Reading substitutions in a minibinder against a KSB1 aspartyl protease

The target is an aspartyl protease, or possibly one domain of it, from a candidate division KSB1 bacterium: MQKSDRIDGRFAYGGVLLVPVELNGFGLRFMVDTGAAVCAISRKALDQVVAEPTVQKVTIAPIGTELVTASTLRIDDFVVGGKMQKNMLVTIVDLPPGFQLDGLLGMNFLGKYRFTIEPDTATLILRNIPLKKTK

The starting design is a 65-residue minibinder: GIKSFVLADIEGLTEKQIKKLEKQIKETEKELKKEFEKSGPSAGIFRVFLTVDGIPVHVTFFLYR

Co-folded model of the target and the binder:
């Protein structure tokens, strides 16, 4: 296992794993979220990343109010530890104040790897999926 | 009081299923607020698994004061 496969994180907010993420060279803090099909970024954090919305997708249902249509964008360089995904689809969300959280690290990134969470060290591990002859 | 913000991945659900999900979310929020009020922290993130017509939906609750 290479050192670049390990991402040191921190548990917060009752048990969620926060990890550093770099979008187009800007360092951000994301919650690991295997329940999210698509990564999300807060509007506030987006101002640092220079993004252009190009795709509209419905992903939000706030409690006690109407469903909210969420804009999406493509991030040129989406980096977690030593792993990079280009042209990554990301949903824009308005996260509430009081959370030191810039986004959600979802399955469209995580699912490209064999990922492991080590709870005792608050570590995310991303290993490349082995290639087959026909891939 | 306790405020909430909720995210759910509703892709693939019908409008009818979304309405069912909204009911479950409101009920779950009520219960989570009761527990959150007892605990004392100023902010918490709660991820729950709700099932609508046999379809599992991951829902994230951000609770804060």
């Amino acid at each position: 296992m290479q050192k670049s496969d390990r991402i040191d994180g921190r548990f917060a907010y009752g048990g969620v794993l926060l990890v550093p993420v770099e979008l187009n060279g800007f360092g951000l803090r994301f919650m690991v979220d295997t329940g999210a099909a698509v990564c999300a970024i807060s509007r506030k954090a987006l101002d640092q990343v220079v993004a252009e919305p190009t795709v509209q997708k419905v992903t939000i249902a706030p409690i006690g109010t109407e469903l909210v249509t969420a804009s999406t964008l493509r991030i040129d360089d989406f980096v977690v530890g030593g792993k990079m995904q280009k042209n990554m689809l990301v949903t824009i969300v308005d996260l509430p104040p009081g959370f030191q959280l810039d986004g959600l690290l979802g399955m469209n990134f995580l699912g490209k790897y064999r990922f492991t969470i080590e709870p005792d060290t608050a570590t995310l591990i991303l290993r490349n999926i082995p290639l087959k002859k026909t891939k | 009081g306790i405020k909430s913000f909720v995210l759910a991945d509703i892709e693939g659900l019908t409008e009818k299923q979304i309405k069912k999900l909204e009911k479950q979310i409101k009920e779950t929020e009520k219960e989570l607020k009761k527990e959150f009020e007892k605990s004392g922290p100023s902010a918490g993130i709660f991820r729950v698994f709700l099932t609508v017509d046999g379809i599992p939906v991951h829902v994230t609750f951000f609770l804060y004061r």

The site centres on the target's acidic Asp33, with Gly35 and Ala36 just beyond it and hydrophobic Val16, Met31 and Leu104 in nearby strands. Target loops supply Tyr13, the stretch from Pro62 to Leu67, and another from Asp94 to Leu101 that includes Pro96 and Phe99. The binder faces this surface mainly with three strands, and its Arg47 forms a salt bridge to target Asp33. Every structure and outcome here is computed, and none has been measured. Each mutant is made from, and compared with, the best design so far, and all substitutions are in the binder.

1. With p.Ile25Trp + p.Phe62Ile, the modelled interface deteriorates. Ile25, in the binder's helix, originally rests against target Ile63, while Phe62 in the third strand lies against target Pro96, Phe99 and Leu101. The mutant cannot be placed reliably, so its new contacts are unknown. Losing an aromatic ring from that hydrophobic patch could be costly, but so could adding tryptophan's bulk to the helix.

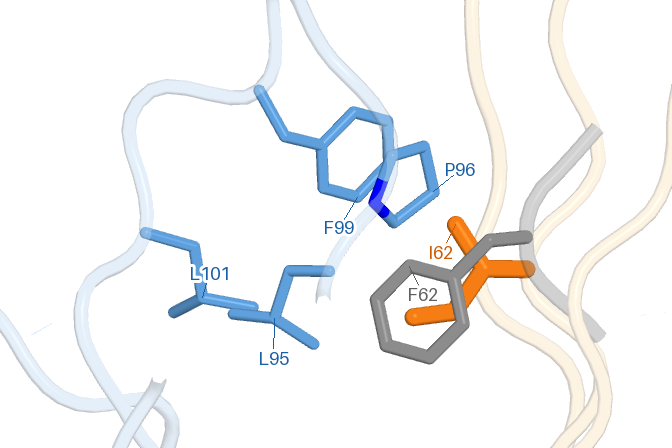
The p.Phe62Ile site with target Leu95, Pro96, Phe99 and Leu101, showing the old side chain in gray, the new one in orange and target residues in blue. Throughout, dashed lines are the polar contacts of just the one model drawn; the text counts only contacts that most of the models share.

2. The combination p.Glu22Lys + p.Ala43Leu + p.Phe49Asn leaves the modelled interface essentially unchanged. In the second strand, Leu43 meets target Tyr13 and Phe99 just as alanine does, so the extra carbon finds no new partner. Helix position 22 gives up a faint touch on target Leu67, and position 49 has no persistent contact either way. The starting design stays.

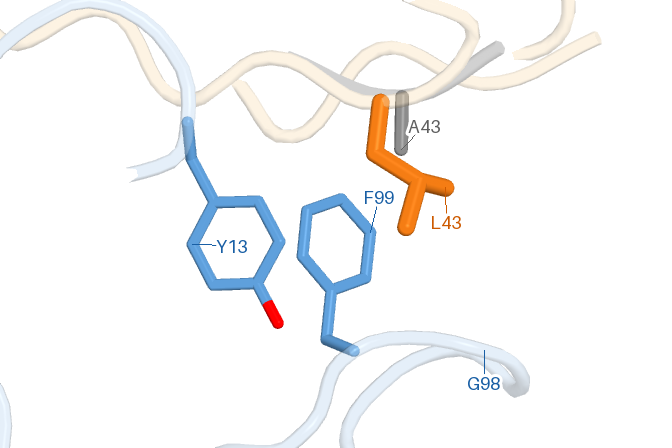
The p.Ala43Leu site beside target Tyr13, Gly98 and Phe99.

3. The modelled interface deteriorates under p.Asp9Asn + p.Glu29Asp + p.Ile45Tyr, and no dependable binding position emerges. Before the change, loop residue Asp9 only grazes target Ala37, and helix residue Glu29 has no lasting contact. Ile45 is much more involved: its backbone hydrogen-bonds to that of target Tyr13, and it nestles among target Tyr13, Val16, Met31 and Phe99. A tyrosine too large for this space is the likeliest explanation, though it is not tested alone.

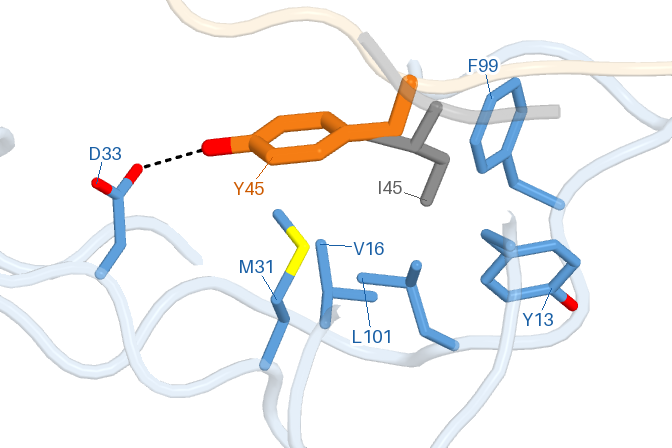
The p.Ile45Tyr site among target Tyr13, Val16, Met31, Asp33, Phe99 and Leu101.

4. On its own, p.His58Arg makes the modelled interface deteriorate. His58 in the third strand sits against target Gly35, whereas the arginine mutant has no trustworthy placement. A positive charge near target Asp33 sounds attractive, but the binder's Arg47 already pairs with that carboxylate. A compact ring may suit the spot better than another long, flexible cation.

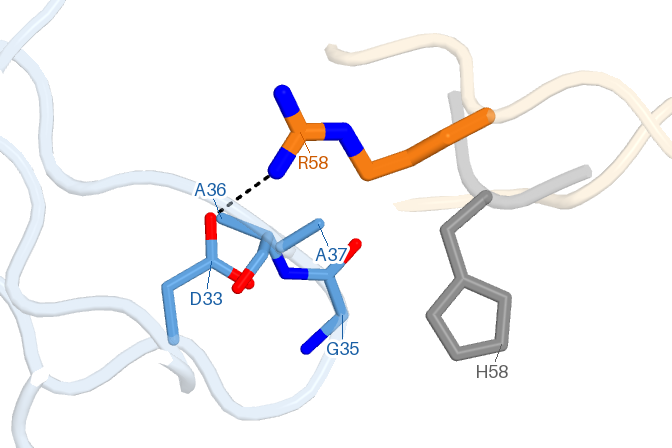
The p.His58Arg site near target Asp33, Gly35, Ala36 and Ala37.

5. For p.Phe5Met + p.His58Arg, the modelled interface also deteriorates. Phe5 in the first strand originally leans on target Asp94 and Pro96, and His58 on target Gly35, but the mutant's position is too uncertain to read. Since Arg58 is unfavorable by itself, this says little about methionine at position 5.

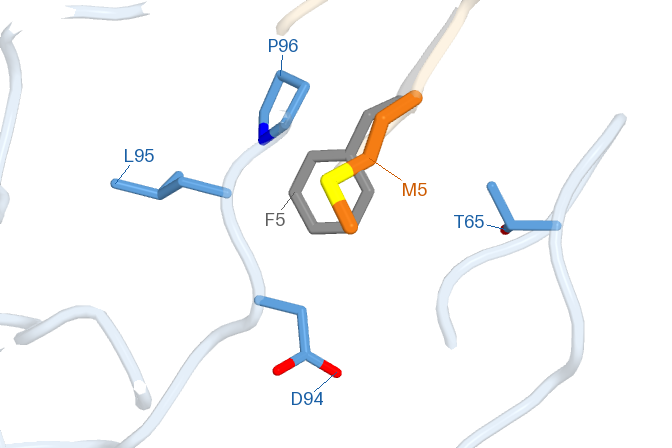
The p.Phe5Met site with target Thr65, Asp94, Leu95 and Pro96.

6. With p.Phe5His + p.Gly44Arg, the modelled interface improves. His5 keeps phenylalanine's contacts with target Asp94 and Pro96 and adds a hydrogen bond to the Asp94 backbone, as a flat ring with polar nitrogens can. In the second strand, Gly44 only brushes target Tyr13 and Phe99, while Arg44 lies properly against Tyr13. Either substitution could be responsible, and both are carried forward.

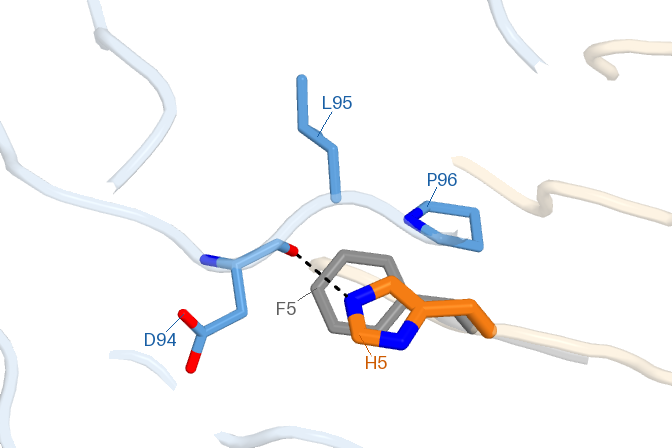
The p.Phe5His site against target Asp94, Leu95 and Pro96.

7. Next is p.Thr60Ile, and the modelled interface improves greatly. Thr60 in the third strand hardly reaches target Met31 and Asp33, whereas isoleucine makes contact with target Leu104. The binder's Phe49 also settles against target Gly35, and its His58 against target Ala36. Isoleucine keeps threonine's strand-friendly branching but replaces the hydroxyl with a larger hydrocarbon group, which probably fills a hydrophobic gap and seats the whole sheet better. This becomes the best design so far.

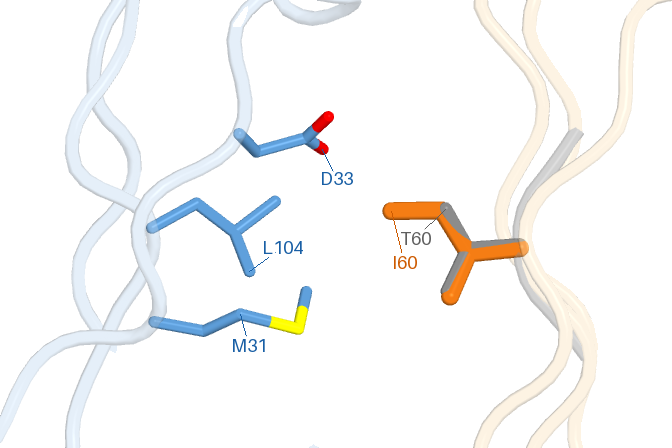
The p.Thr60Ile site with target Met31, Asp33 and Leu104.

8. The mutant p.Ile25Val + p.Ile45Lys + p.Phe49Tyr makes the modelled interface deteriorate sharply. It alters residues that touch target Ile63, the hydrophobic cluster around target Val16 and Met31, and target Gly35, respectively, and no credible complex results. Lys45 is the main suspect, since it would put a charge among nonpolar side chains. That fits the tyrosine result if this position needs a modestly sized hydrophobe, but the two milder substitutions may contribute.

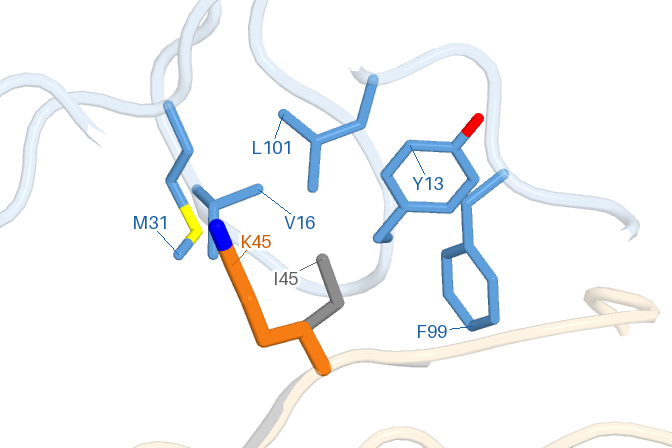
The p.Ile45Lys variant laid onto the earlier design's pose, with target Tyr13, Val16, Met31, Phe99 and Leu101.

9. Under p.Glu22Lys + p.Pro41Ala + p.Ala43Gln, the modelled interface improves. Gln43 retains the contacts with target Tyr13 and Phe99 and adds a hydrogen bond to the backbone of target Gly98, something neither alanine nor leucine can do with its side chain. Position 22 trades contact with target Ile63 for a light touch on target Thr65 and Leu67, and loop position 41 stays clear of the target. Meanwhile, the binder's Arg44 loses target Tyr13 and its Tyr64 loses target Pro97. The new hydrogen bond is a plausible source of the gain, though it is not isolated, and all three substitutions are kept.

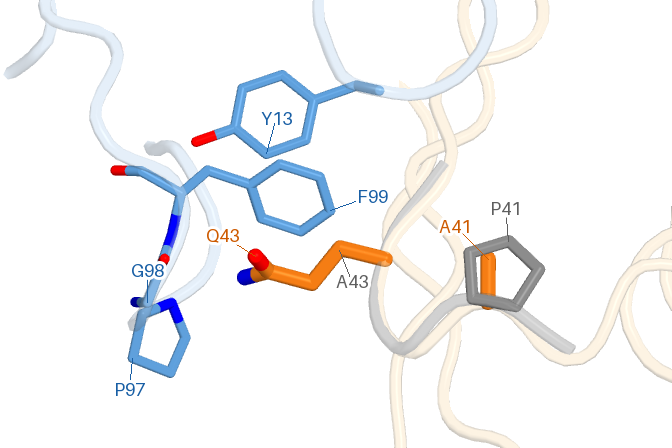
The p.Ala43Gln and p.Pro41Ala sites with target Tyr13, Pro97, Gly98 and Phe99.

10. Introducing p.Ala8Pro + p.Ser42Thr + p.Arg44Leu causes the modelled interface to deteriorate. Ala8 in the first strand shares a backbone hydrogen bond with target Gly64; Pro8 loses this contact, and the binder shifts. Proline has no backbone NH and fits poorly in strands, so it is a reasonable suspect. However, position 44 also switches from target Gly14 to Tyr13. Loop position 42 stays out of the interface.

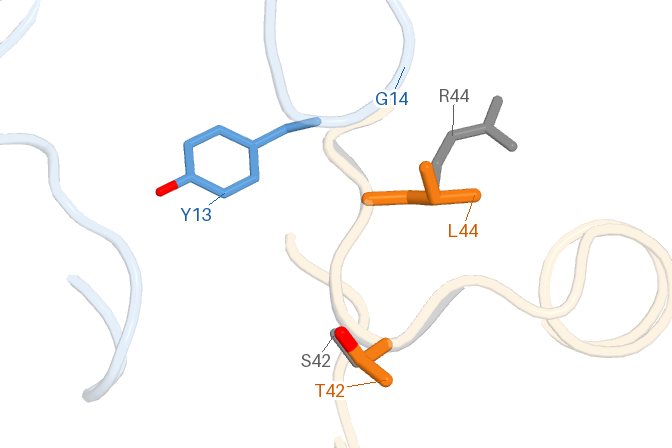
The p.Arg44Leu and p.Ser42Thr sites near target Tyr13 and Gly14.

11. The single substitution p.Leu7Gln makes the modelled interface deteriorate. Both side chains reach from the first strand to target Val93, but with glutamine the binder's His5 no longer nestles against target Asp94. A polar amide is probably a poorer partner for valine, even though the contact survives.

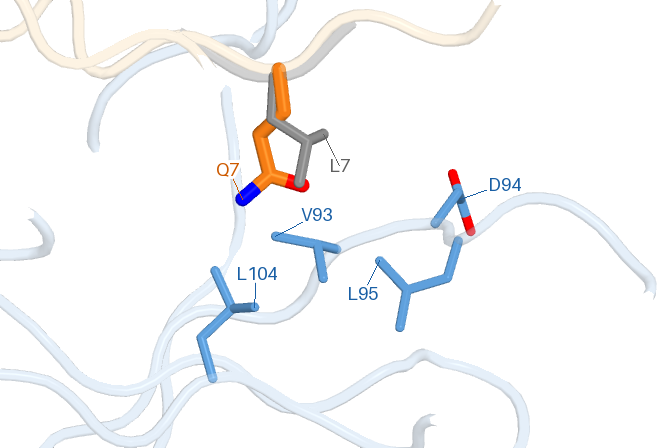
The p.Leu7Gln site with target Val93, Asp94, Leu95 and Leu104.

12. With p.Ile60Ala, the modelled interface deteriorates severely. In the best design so far, Ile60 touches both target Met31 and Leu104, and alanine holds on to neither. The binder's Arg47 also loses contact with target Val16, and its His58 no longer rests against target Asp33. Being nonpolar is apparently not enough here: the side chain needs the size to fill the space.

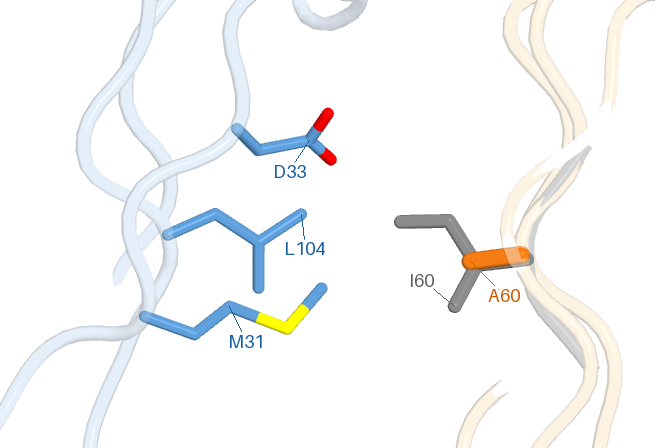
The p.Ile60Ala site with target Met31, Asp33 and Leu104.

13. The modelled interface deteriorates with p.Val6Leu + p.Ile25Leu + p.Leu63Gln. Position 6 moves its glancing contact from target Thr65 to Leu67, and position 63 skims target Phe99 before and after. Ile25 is by now away from the target, and Leu25 actually gains a contact with target Leu67, while the binder's Arg47 loses target Val16. These small shifts do not clearly explain the result.

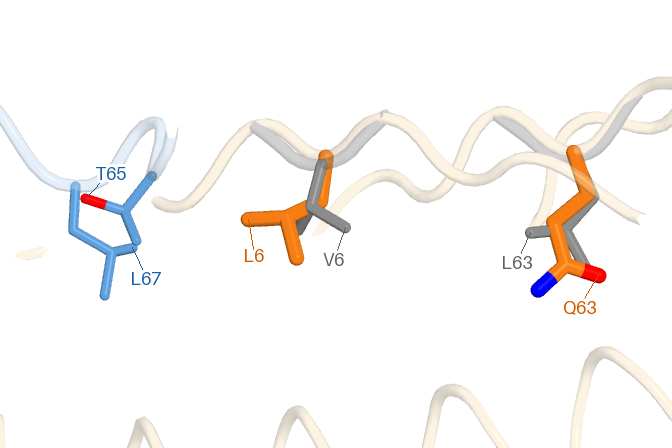
The p.Val6Leu and p.Leu63Gln sites, with target Thr65 and Leu67.

14. Restoring the starting residue through p.Ile60Thr makes the modelled interface deteriorate steeply. Isoleucine's contacts with target Met31 and Leu104 give way to marginal ones with target Met31 and Asp33, and the binder's His58 again stops resting against Asp33. Threonine is branched like isoleucine, so branching alone does not suffice. Together with the alanine result, this points to hydrophobic volume as the need at position 60.

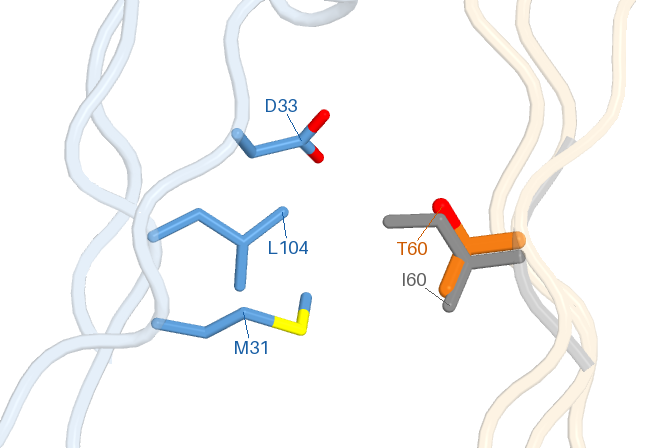
The p.Ile60Thr site with target Met31, Asp33 and Leu104.

15. For p.Arg44Gln + p.His58Arg, the modelled interface deteriorates. Gln44 keeps arginine's contact with target Gly14. His58 hydrogen-bonds to target Asp33 and fits against Asp33, Gly35 and Ala36. Arg58 instead forms a salt bridge with Asp33 and a hydrogen bond to the Gly35 backbone, but stays snug only against Gly35. The binder's Phe49 also loses target Gly35, and its Ile60 loses target Leu104. Consistent with mutant 4, arginine seems to cost more in fit than it returns in polar bonds, although Gln44 may share the blame.

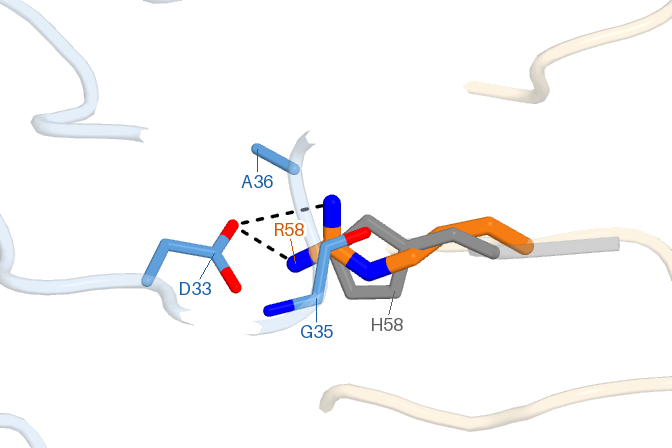
The p.His58Arg site with target Asp33, Gly35 and Ala36.

16. With p.Gln43Ile + p.Phe49Pro + p.Phe62Met, the modelled interface deteriorates drastically, and the binder's location becomes uncertain. Ile43 cannot supply glutamine's hydrogen bond to target Gly98. Pro49 replaces the ring against target Gly35 and may distort the second strand. Met62 removes the aromatic ring lying against target Leu95, Pro96, Phe99 and Leu101. Any of these could matter, and their effects cannot be separated.

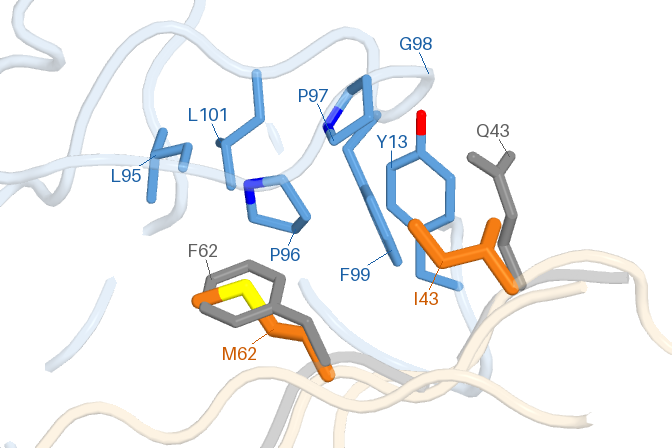
The p.Phe62Met and p.Gln43Ile sites laid onto the earlier design's pose, with target Tyr13, Leu95, Pro96, Pro97, Gly98, Phe99 and Leu101.

The best design overall is mutant 9, carrying p.Phe5His + p.Glu22Lys + p.Pro41Ala + p.Ala43Gln + p.Gly44Arg + p.Thr60Ile. Its interface is confidently predicted and far better in the model than that of the start: GIKSHVLADIEGLTEKQIKKLKKQIKETEKELKKEFEKSGASQRIFRVFLTVDGIPVHVIFFLYR

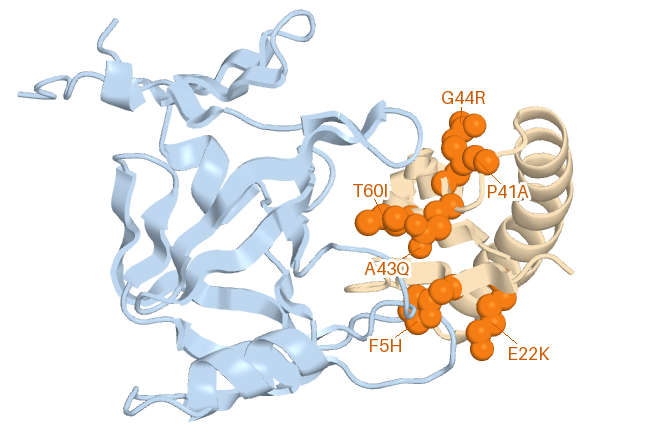
The whole final complex, with the target in pale blue, the binder in pale orange and side chains that differ from the start as orange spheres.

The predictions favor a binder whose strands present a well-fitted hydrophobic face. The clearest preference is for isoleucine at binder position 60, against target Met31 and Leu104, where alanine and threonine both fare far worse. Leucine at position 7 is preferred to glutamine beside target Val93. With less direct evidence, the models favor Ile45 in the cluster of target Tyr13, Val16, Met31 and Phe99, and Phe62 against the loop bearing target Pro96 and Phe99, with the binder's Tyr64 alongside.

Around that face, the favored design places polar groups precisely. Its Arg47 and His58 engage target Asp33, its His5 and Gln43 reach the backbones of target Asp94 and Gly98, and the backbones of its Ala8 and Ile45 pair with target Gly64 and Tyr13. The predictions argue against arginine at binder position 58 and against small or polar residues at 60. More tentatively, since these come from combined substitutions, they discourage bulky or charged residues at 45, loss of the ring at 62, and proline in the contacting strands.